# Reading a minibinder's interface with an Hpt domain

The starting design is a 66-residue minibinder with two helices. Its first helix lies along the target, an Hpt domain-containing protein from Alphaproteobacteria, and supplies nearly all the contacts.

Target: MSISPRALERMKELIGGDETVLAEILQSFIDEAEPLAEAVLAAARDGRLDLLGRAAHTIKSSARDFGDAEFAELCAAIEFGSKHGALVDAMESSQLIARGCLTLKEELAAYIGRELNGETT

Starting binder: DEVERELNRVIRRFRRRMDRILFKAMIKHARELLAEGDDAGALAIIDEIYEALEDIEEDEEDDDED

Here is the predicted structure of the unmutated complex.
């Protein structure tokens, strides 16, 4: 599953239909996706499951905002596992989240190009 | 702890930029709806802002009650 055009259209309605502002909101995640992914991997590498859980919580919120229910569920499961000592492989979990962040970045960038830039080319 | 500080710095930078842009635009839209007499539409936007702010406060509190 991927981002939801319906969720993004709803966000656009909340901000009054301003496509430039919507693009800036999406770009804010795009710009931070790689630092987030790196920080998640570093937390797992350093054995800090508490930090992995915090990062998963934050990323879960963003995935929900963009309508990526499957990525949000992955983040929720990893957050739960981190808090309850039920995480089987913290490094593998961090790699799944990091990859999901980069996939989300690419999907948002494509959405901006297809839906918000219009017919200028 | 450098890992913790770096993670918190990235999260804070991301949340601050995204939330500032989003909340300002939503507030502007809610003000426009009020000017048009669409009180229910404005309230719905205000409720969305409130819920988003609760999520931010949760993160910053760390559930530390000391």
């Amino acid at each position: 599953m991927s981002i939801s055009p319906r969720a993004l259209e709803r966000m656009k309605e909340l901000i009054g239909g301003d496509e430039t502002v919507l693009a800036e909101i999406l770009q804010s995640f795009i710009d931070e996706a790689e630092p987030l992914a790196e920080a998640v991997l570093a937390a797992a590498r350093d054995g800090r499951l508490d930090l992995l859980g915090r990062a998963a919580h934050t990323i879960k919120s963003s995935a929900r905002d963009f309508g990526d229910a499957e990525f949000a569920e992955l983040c929720a499961a990893i957050e739960f596992g981190s808090k309850h000592g039920a995480l089987v492989d913290a490094m593998e979990s961090s790699q799944l989240i990091a990859r999901g962040c980069l996939t989300l970045k690419e999907e948002l960038a494509a959405y901006i190009g297809r839906e918000l830039n219009g017919e200028t080319t | 702890d450098e890992v913790e500080r770096e993670l918190n710095r990235v999260i804070r930078r991301f949340r601050r930029r995204m939330d500032r842009i989003l909340f300002k635009a939503m507030i502007k839209h809610a003000r426009e709806l009020l000017a048009e007499g669409d009180d229910a539409g404005a309230l719905a936007i205000i409720d969305e802002i409130y819920e988003a702010l609760e999520d931010i406060e949760e993160d910053e509190e760390d559930d530390d009650e000391d």

All structures are modeled, and every verdict on binding is a prediction computed from them, not a measurement. Each candidate mutates the baseline, the best design so far. Residues belong to the binder unless labelled as the target's.

## Candidate 1

Q: I11 touches target T58, R13 pairs with target E32, and M26 meets target L14. Would you expect I11S, R13H and M26F to loosen the hold?

A: Yes, the predicted hold is far looser, with no reliable pose. Losing both nonpolar bulk and a salt bridge may be responsible.

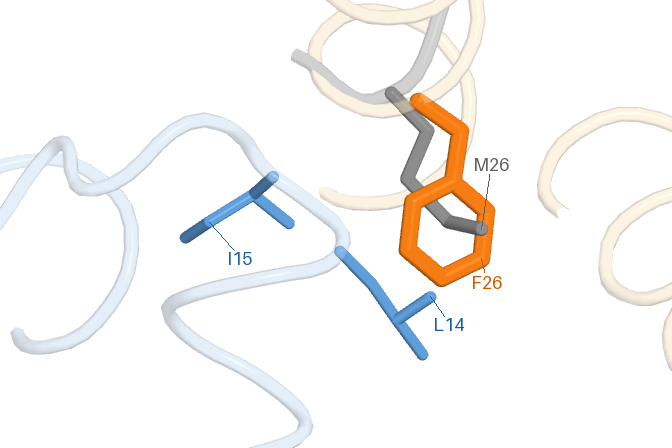
M26F near target L14 and I15, with the old side chain gray, the new orange and target residues blue. These views use one predicted model apiece and draw its polar contacts as dashes; some don't hold up in repeat predictions, and the text doesn't count them.

## Candidate 2

Q: L7 nestles against target A39, L51 and A55, M18 touches target I25, and H29 hydrogen-bonds to the backbone of target E13, L14 and G16. With L7Y, M18N and H29Q, do we lose affinity?

A: Yes, predicted affinity plunges, and no convincing complex forms. Tyrosine may crowd leucine's niche, while asparagine suits nonpolar packing poorly.

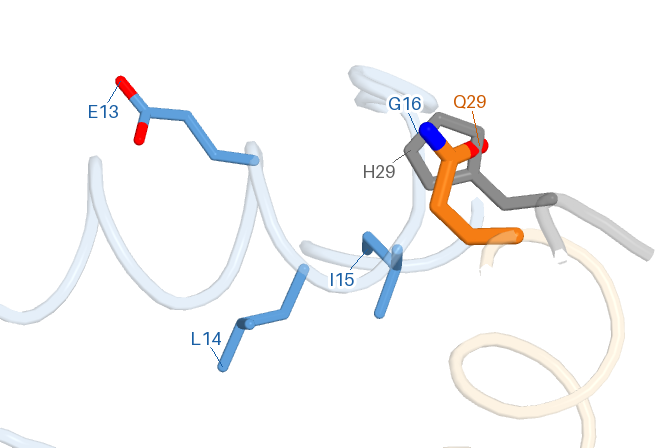
H29Q beside target E13, L14, I15 and G16.

## Candidate 3

Q: N8 grazes target R54, R15 leans on target T58, and M26 on target L14. What do N8E, R15H and M26N do to affinity?

A: They lower it sharply in the prediction. Without a trustworthy pose, no culprit can be identified.

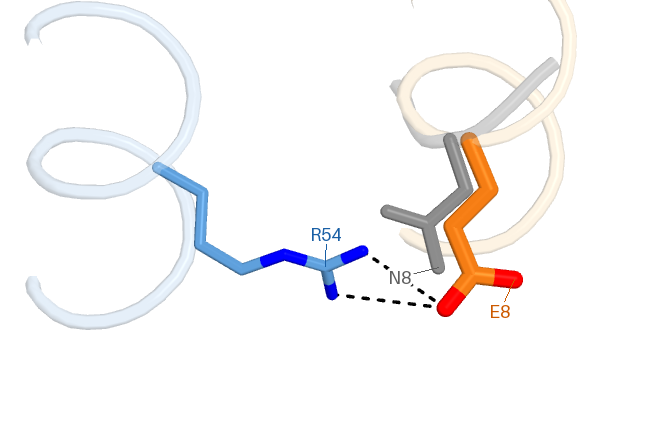
N8E near target R54.

## Candidate 4

Q: D1 pairs with target R48 near like-charged target D46, while E58 and D62 brush target H57 and R54, respectively. Would D1R, E58I and D62S be an upgrade?

A: No, the model calls it a wash. R1 skims target D46, and both D1's salt bridge and E4's bridge to target R54 disappear. I11 gains packing on target R54 and A55, perhaps compensating.

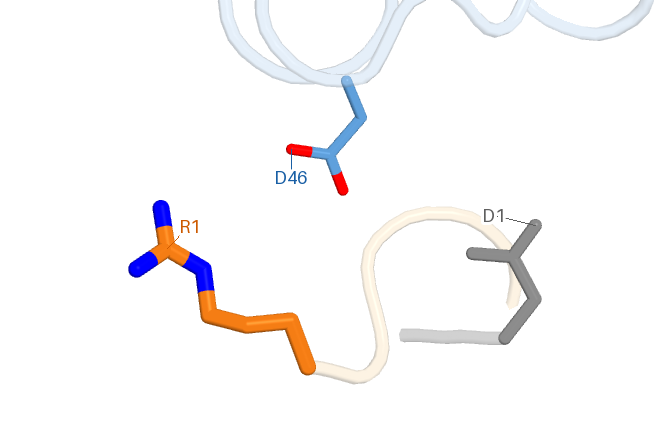
D1R near target D46, with the old binder laid onto the new pose.

## Candidate 5

Q: I11 touches target T58, R13 target E32, F14 target S28, F29, E32 and T58, and I21 target E24 and I25. Can I11W, R13N, F14W and I21Y out-bind the baseline?

A: No, predicted binding falls short. W11 adds target R54, and W14 reaches target L36, I59 and S62. Yet R13's salt bridge and E4's bridge to target R54 vanish, possibly outweighing the broader packing.

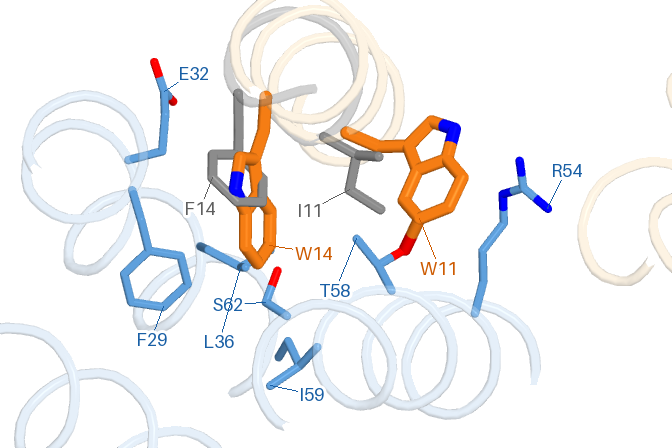
F14W and I11W among target F29, E32, L36, R54 and T58.

## Candidate 6

Q: F14 lies against target S28, F29, E32 and T58, A25 touches target I15, and K28 has no steady partner. Which direction does binding move with F14M, A25G and K28R?

A: Upward in the prediction, so all three mutations enter the baseline. M14 settles against target F29, E32 and L36, G25 only grazes target I15, and R28 brushes target D18 and V21. Flexible methionine may fit better than a rigid ring, though its contribution is not isolated.

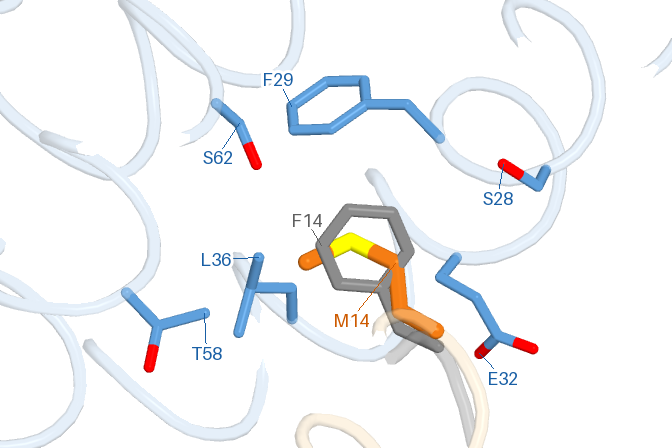
F14M among target S28, F29, E32, L36 and T58.

## Candidate 7

Q: R17 pairs with target D31, M18 now meets target F29 and F66, I21 covers target E24 and I25, and H29 bonds to the backbone around target L14. Should R17Q, M18I, I21V and H29F loosen the hold?

A: No, the predicted hold barely changes. The salt bridge and backbone bonds go, and I18 touches only lightly. Q17 retains target S28, V21 target I25, and F29 target I15 and G16, so this packing may suffice.

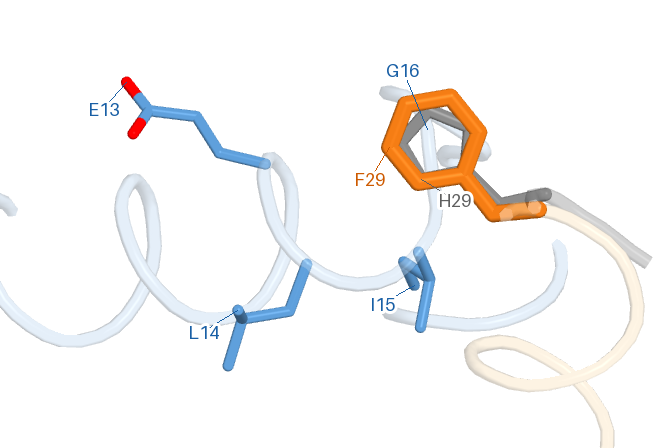
H29F beside target E13, L14, I15 and G16.

## Candidate 8

Q: M14 contacts target F29, E32 and L36, M18 target F29 and F66, and L22 target I25. With M14N, M18Y and L22M, do we lose affinity?

A: Yes, predicted affinity falls. Y18 hydrogen-bonds to target D65 and M22 adds target M11, but N14 retains only target E32. Short, polar asparagine probably covers the nonpolar patch poorly.

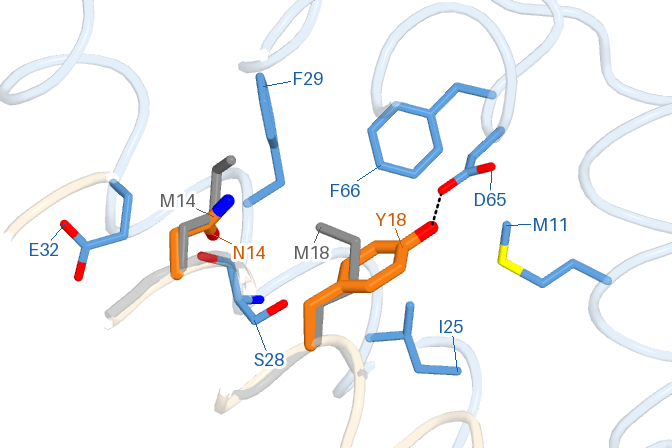
M18Y and M14N near target I25, F29, E32, D65 and F66.

## Candidate 9

Q: I11 rests on target T58, M14 on target F29, E32 and L36, and M26 on target L14. What do I11F, M14K and M26F do to affinity?

A: Predicted affinity collapses, leaving no dependable pose. Lysine may bring charge into a nonpolar patch, and either ring could crowd its neighbors.

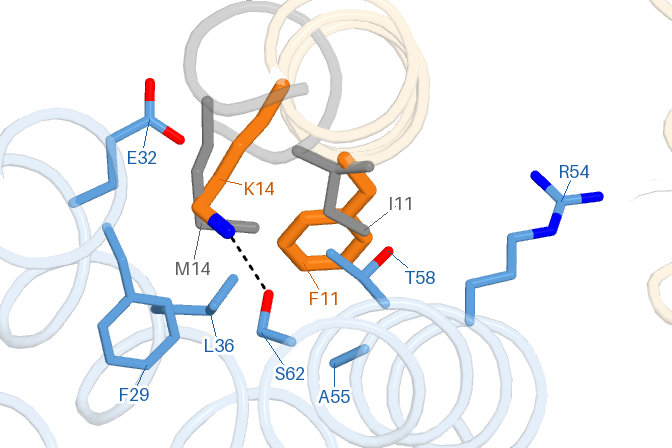
M14K and I11F near target F29, E32, L36 and T58.

## Candidate 10

Q: R9 has no steady partner, M26 touches target L14, and D63 skims target H57. Suppose we swap in R9E, M26L and D63N: is that an upgrade?

A: No, predicted binding is about level. L26 covers target L14 and I15, apparently a fair nonpolar substitute, while E9 and N63 make no lasting contact.

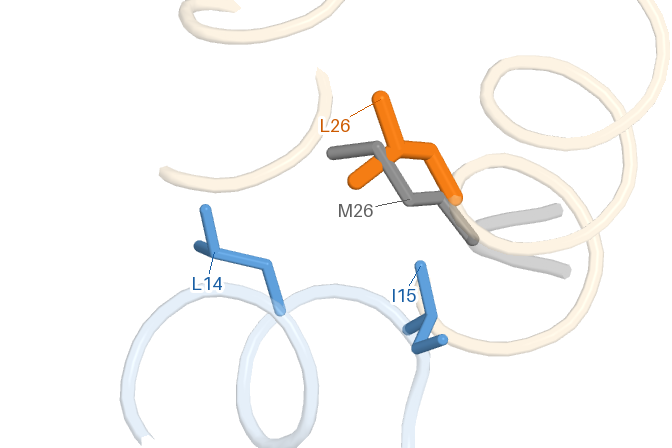
L26, from mutation M26L, beside target L14 and I15.

## Candidate 11

Q: N8 now hydrogen-bonds to target R54, I11 meets target T58, R17 target S28 and D31, and L22 target I25. Can N8Q, I11T, R17A and L22I out-bind the baseline?

A: No, they fall short in the model. T11 and I22 keep their partners, but the hydrogen bond and R17's salt bridge disappear. Those losses, or reduced nonpolar bulk, may explain it.

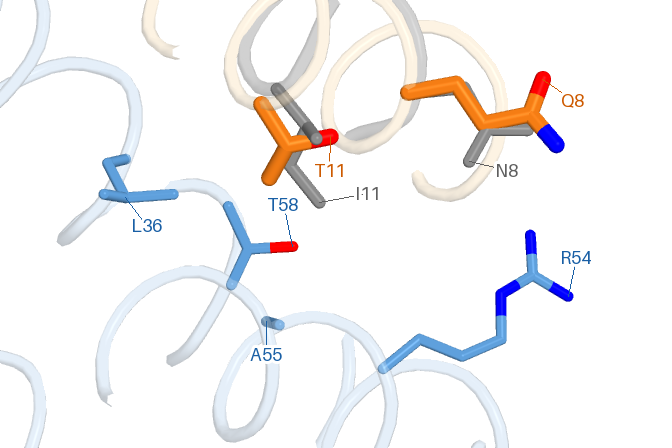
I11T and N8Q near target L36, R54, A55 and T58.

## Candidate 12

Q: I11 touches target T58, L22 touches target I25, and D62 and D63 graze target H57. Which way does binding move with I11A, L22E, D62E and D63A?

A: Downward, by prediction. A11 and E22 keep their partners and E62 gains a backbone hydrogen bond with target K83, but R13 loses its packing on target E32. A smaller side chain at 11 and charge beside target I25 are plausible costs.

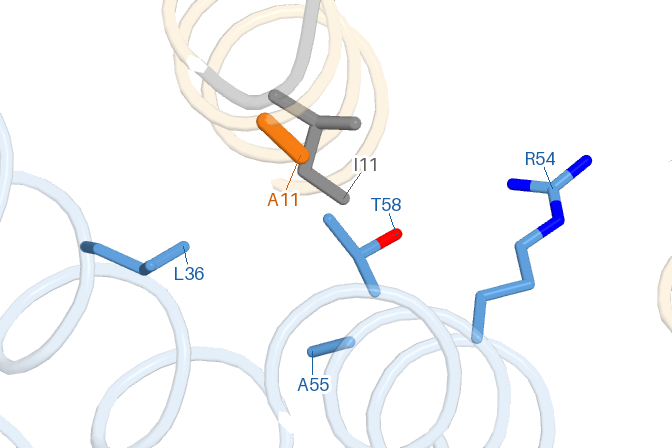
I11A near target L36, R54, A55 and T58.

## Candidate 13

Q: Binder E2, E32 and D55 lack steady partners, and D63 skims target H57. Would you expect E2P, E32K, D55R and D63N to loosen the hold?

A: No, the predicted hold tightens, and all four join the baseline. N63 brushes target R54, H57 and T58, the other three remain without partners, and D59 gains a hydrogen bond to target S61. These contacts explain little; reduced negative charge may help against an acidic target.

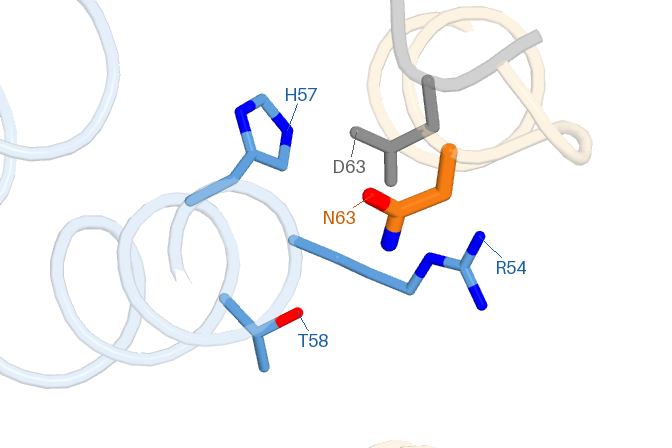
D63N near target R54, H57 and T58.

## Candidate 14

Q: R17 bonds to target S28 and D31, G25 grazes target I15 and V21, and E65 has no steady partner. With R17A, G25Q and E65G, do we lose affinity?

A: Yes, predicted affinity drops steeply. A17 loses both bonds, while Q25 presses against target I15 and V21, perhaps fitting poorly where small side chains sat.

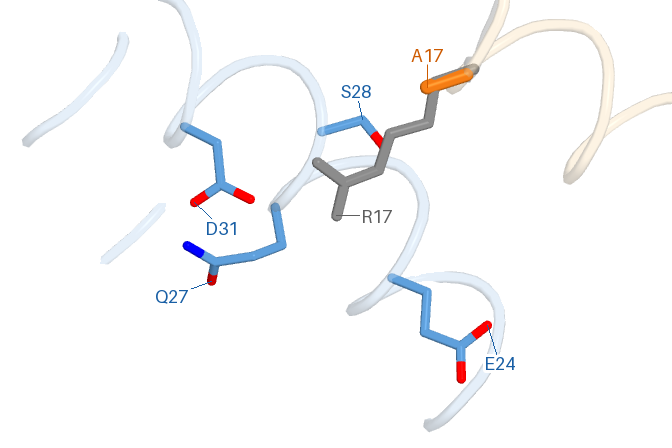
R17A near target E24, Q27, S28 and D31.

## Candidate 15

Q: L7 sits against target A39, L51 and A55, I11 meets target T58, R17 bonds to target S28 and D31, and D59 to target H57 and S61. What do L7K, I11L, R17F and D59E do to affinity?

A: They greatly lower it in the model. K7 only skims target A39 and A42, and V3 loses target A42 and A43, suggesting that charge unseats this nonpolar end. L11 shifts to target L36 and A55, F17 loses its bonds, and E59 keeps the bond to target S61.

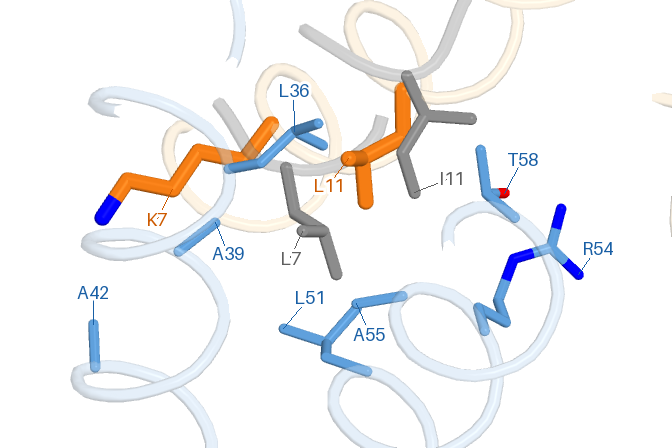
I11L and L7K among target L36, A39, A42, L51 and A55.

## Candidate 16

Q: D1 pairs with target R48, I21 covers target E24 and I25, and H29 bonds to the backbone around target L14. Would D1E, I21M and H29E be an upgrade?

A: No, a predicted downgrade. E1 and M21 keep their partners, while E29 loses the backbone bonds. The earlier tie with phenylalanine lacked them too, so added charge or the missing ring may matter more.

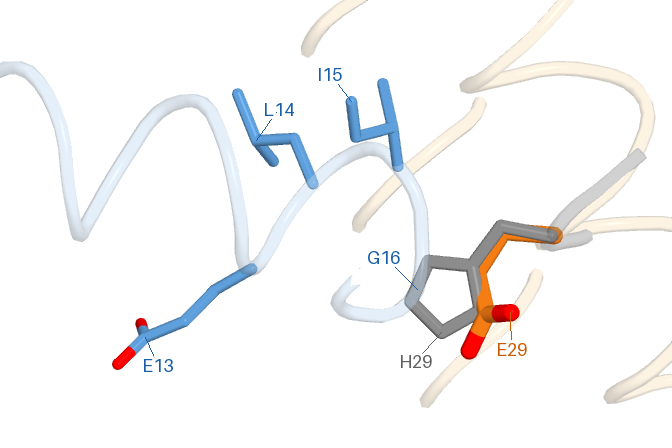
H29E beside target E13, L14, I15 and G16.

## What this target wants

The best design is candidate 13, carrying E2P, F14M, A25G, K28R, E32K, D55R and D63N. Its interface is confidently modeled, and it is predicted to bind far better than the start.

Final binder: DPVERELNRVIRRMRRRMDRILFKGMIRHARKLLAEGDDAGALAIIDEIYEALERIEEDEEDNDED

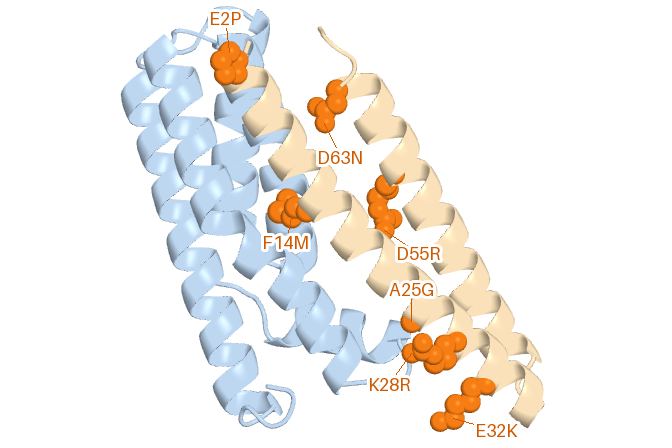
The final complex, with the target pale blue, the binder pale orange and changed side chains as orange spheres.

The predictions favor a nonpolar stripe along the first helix: L7 against target A39, L51 and A55, I11 against target T58, and M14 against target F29 and L36. M18, I21 and L22 continue it across target F66 and I25. Beyond them, the better designs have a small residue at 25, methionine or leucine at 26, and an uncharged ring at 29.

Polar contacts flank the stripe: E4 with target R48 and R54, R13 with target E32, R15 with target D65, and R17 with target S28 and D31, though one tie has glutamine at 17. On the second helix, E48 pairs with target R10, and D59 bonds to target H57 and S61.

The predictions discourage charged or small polar residues in the stripe, aromatic rings at 7, 11 or 26, and alanine at 17. Every candidate replacing I11 or L22 fares worse, but mutations always come in groups, so these preferences remain inferences.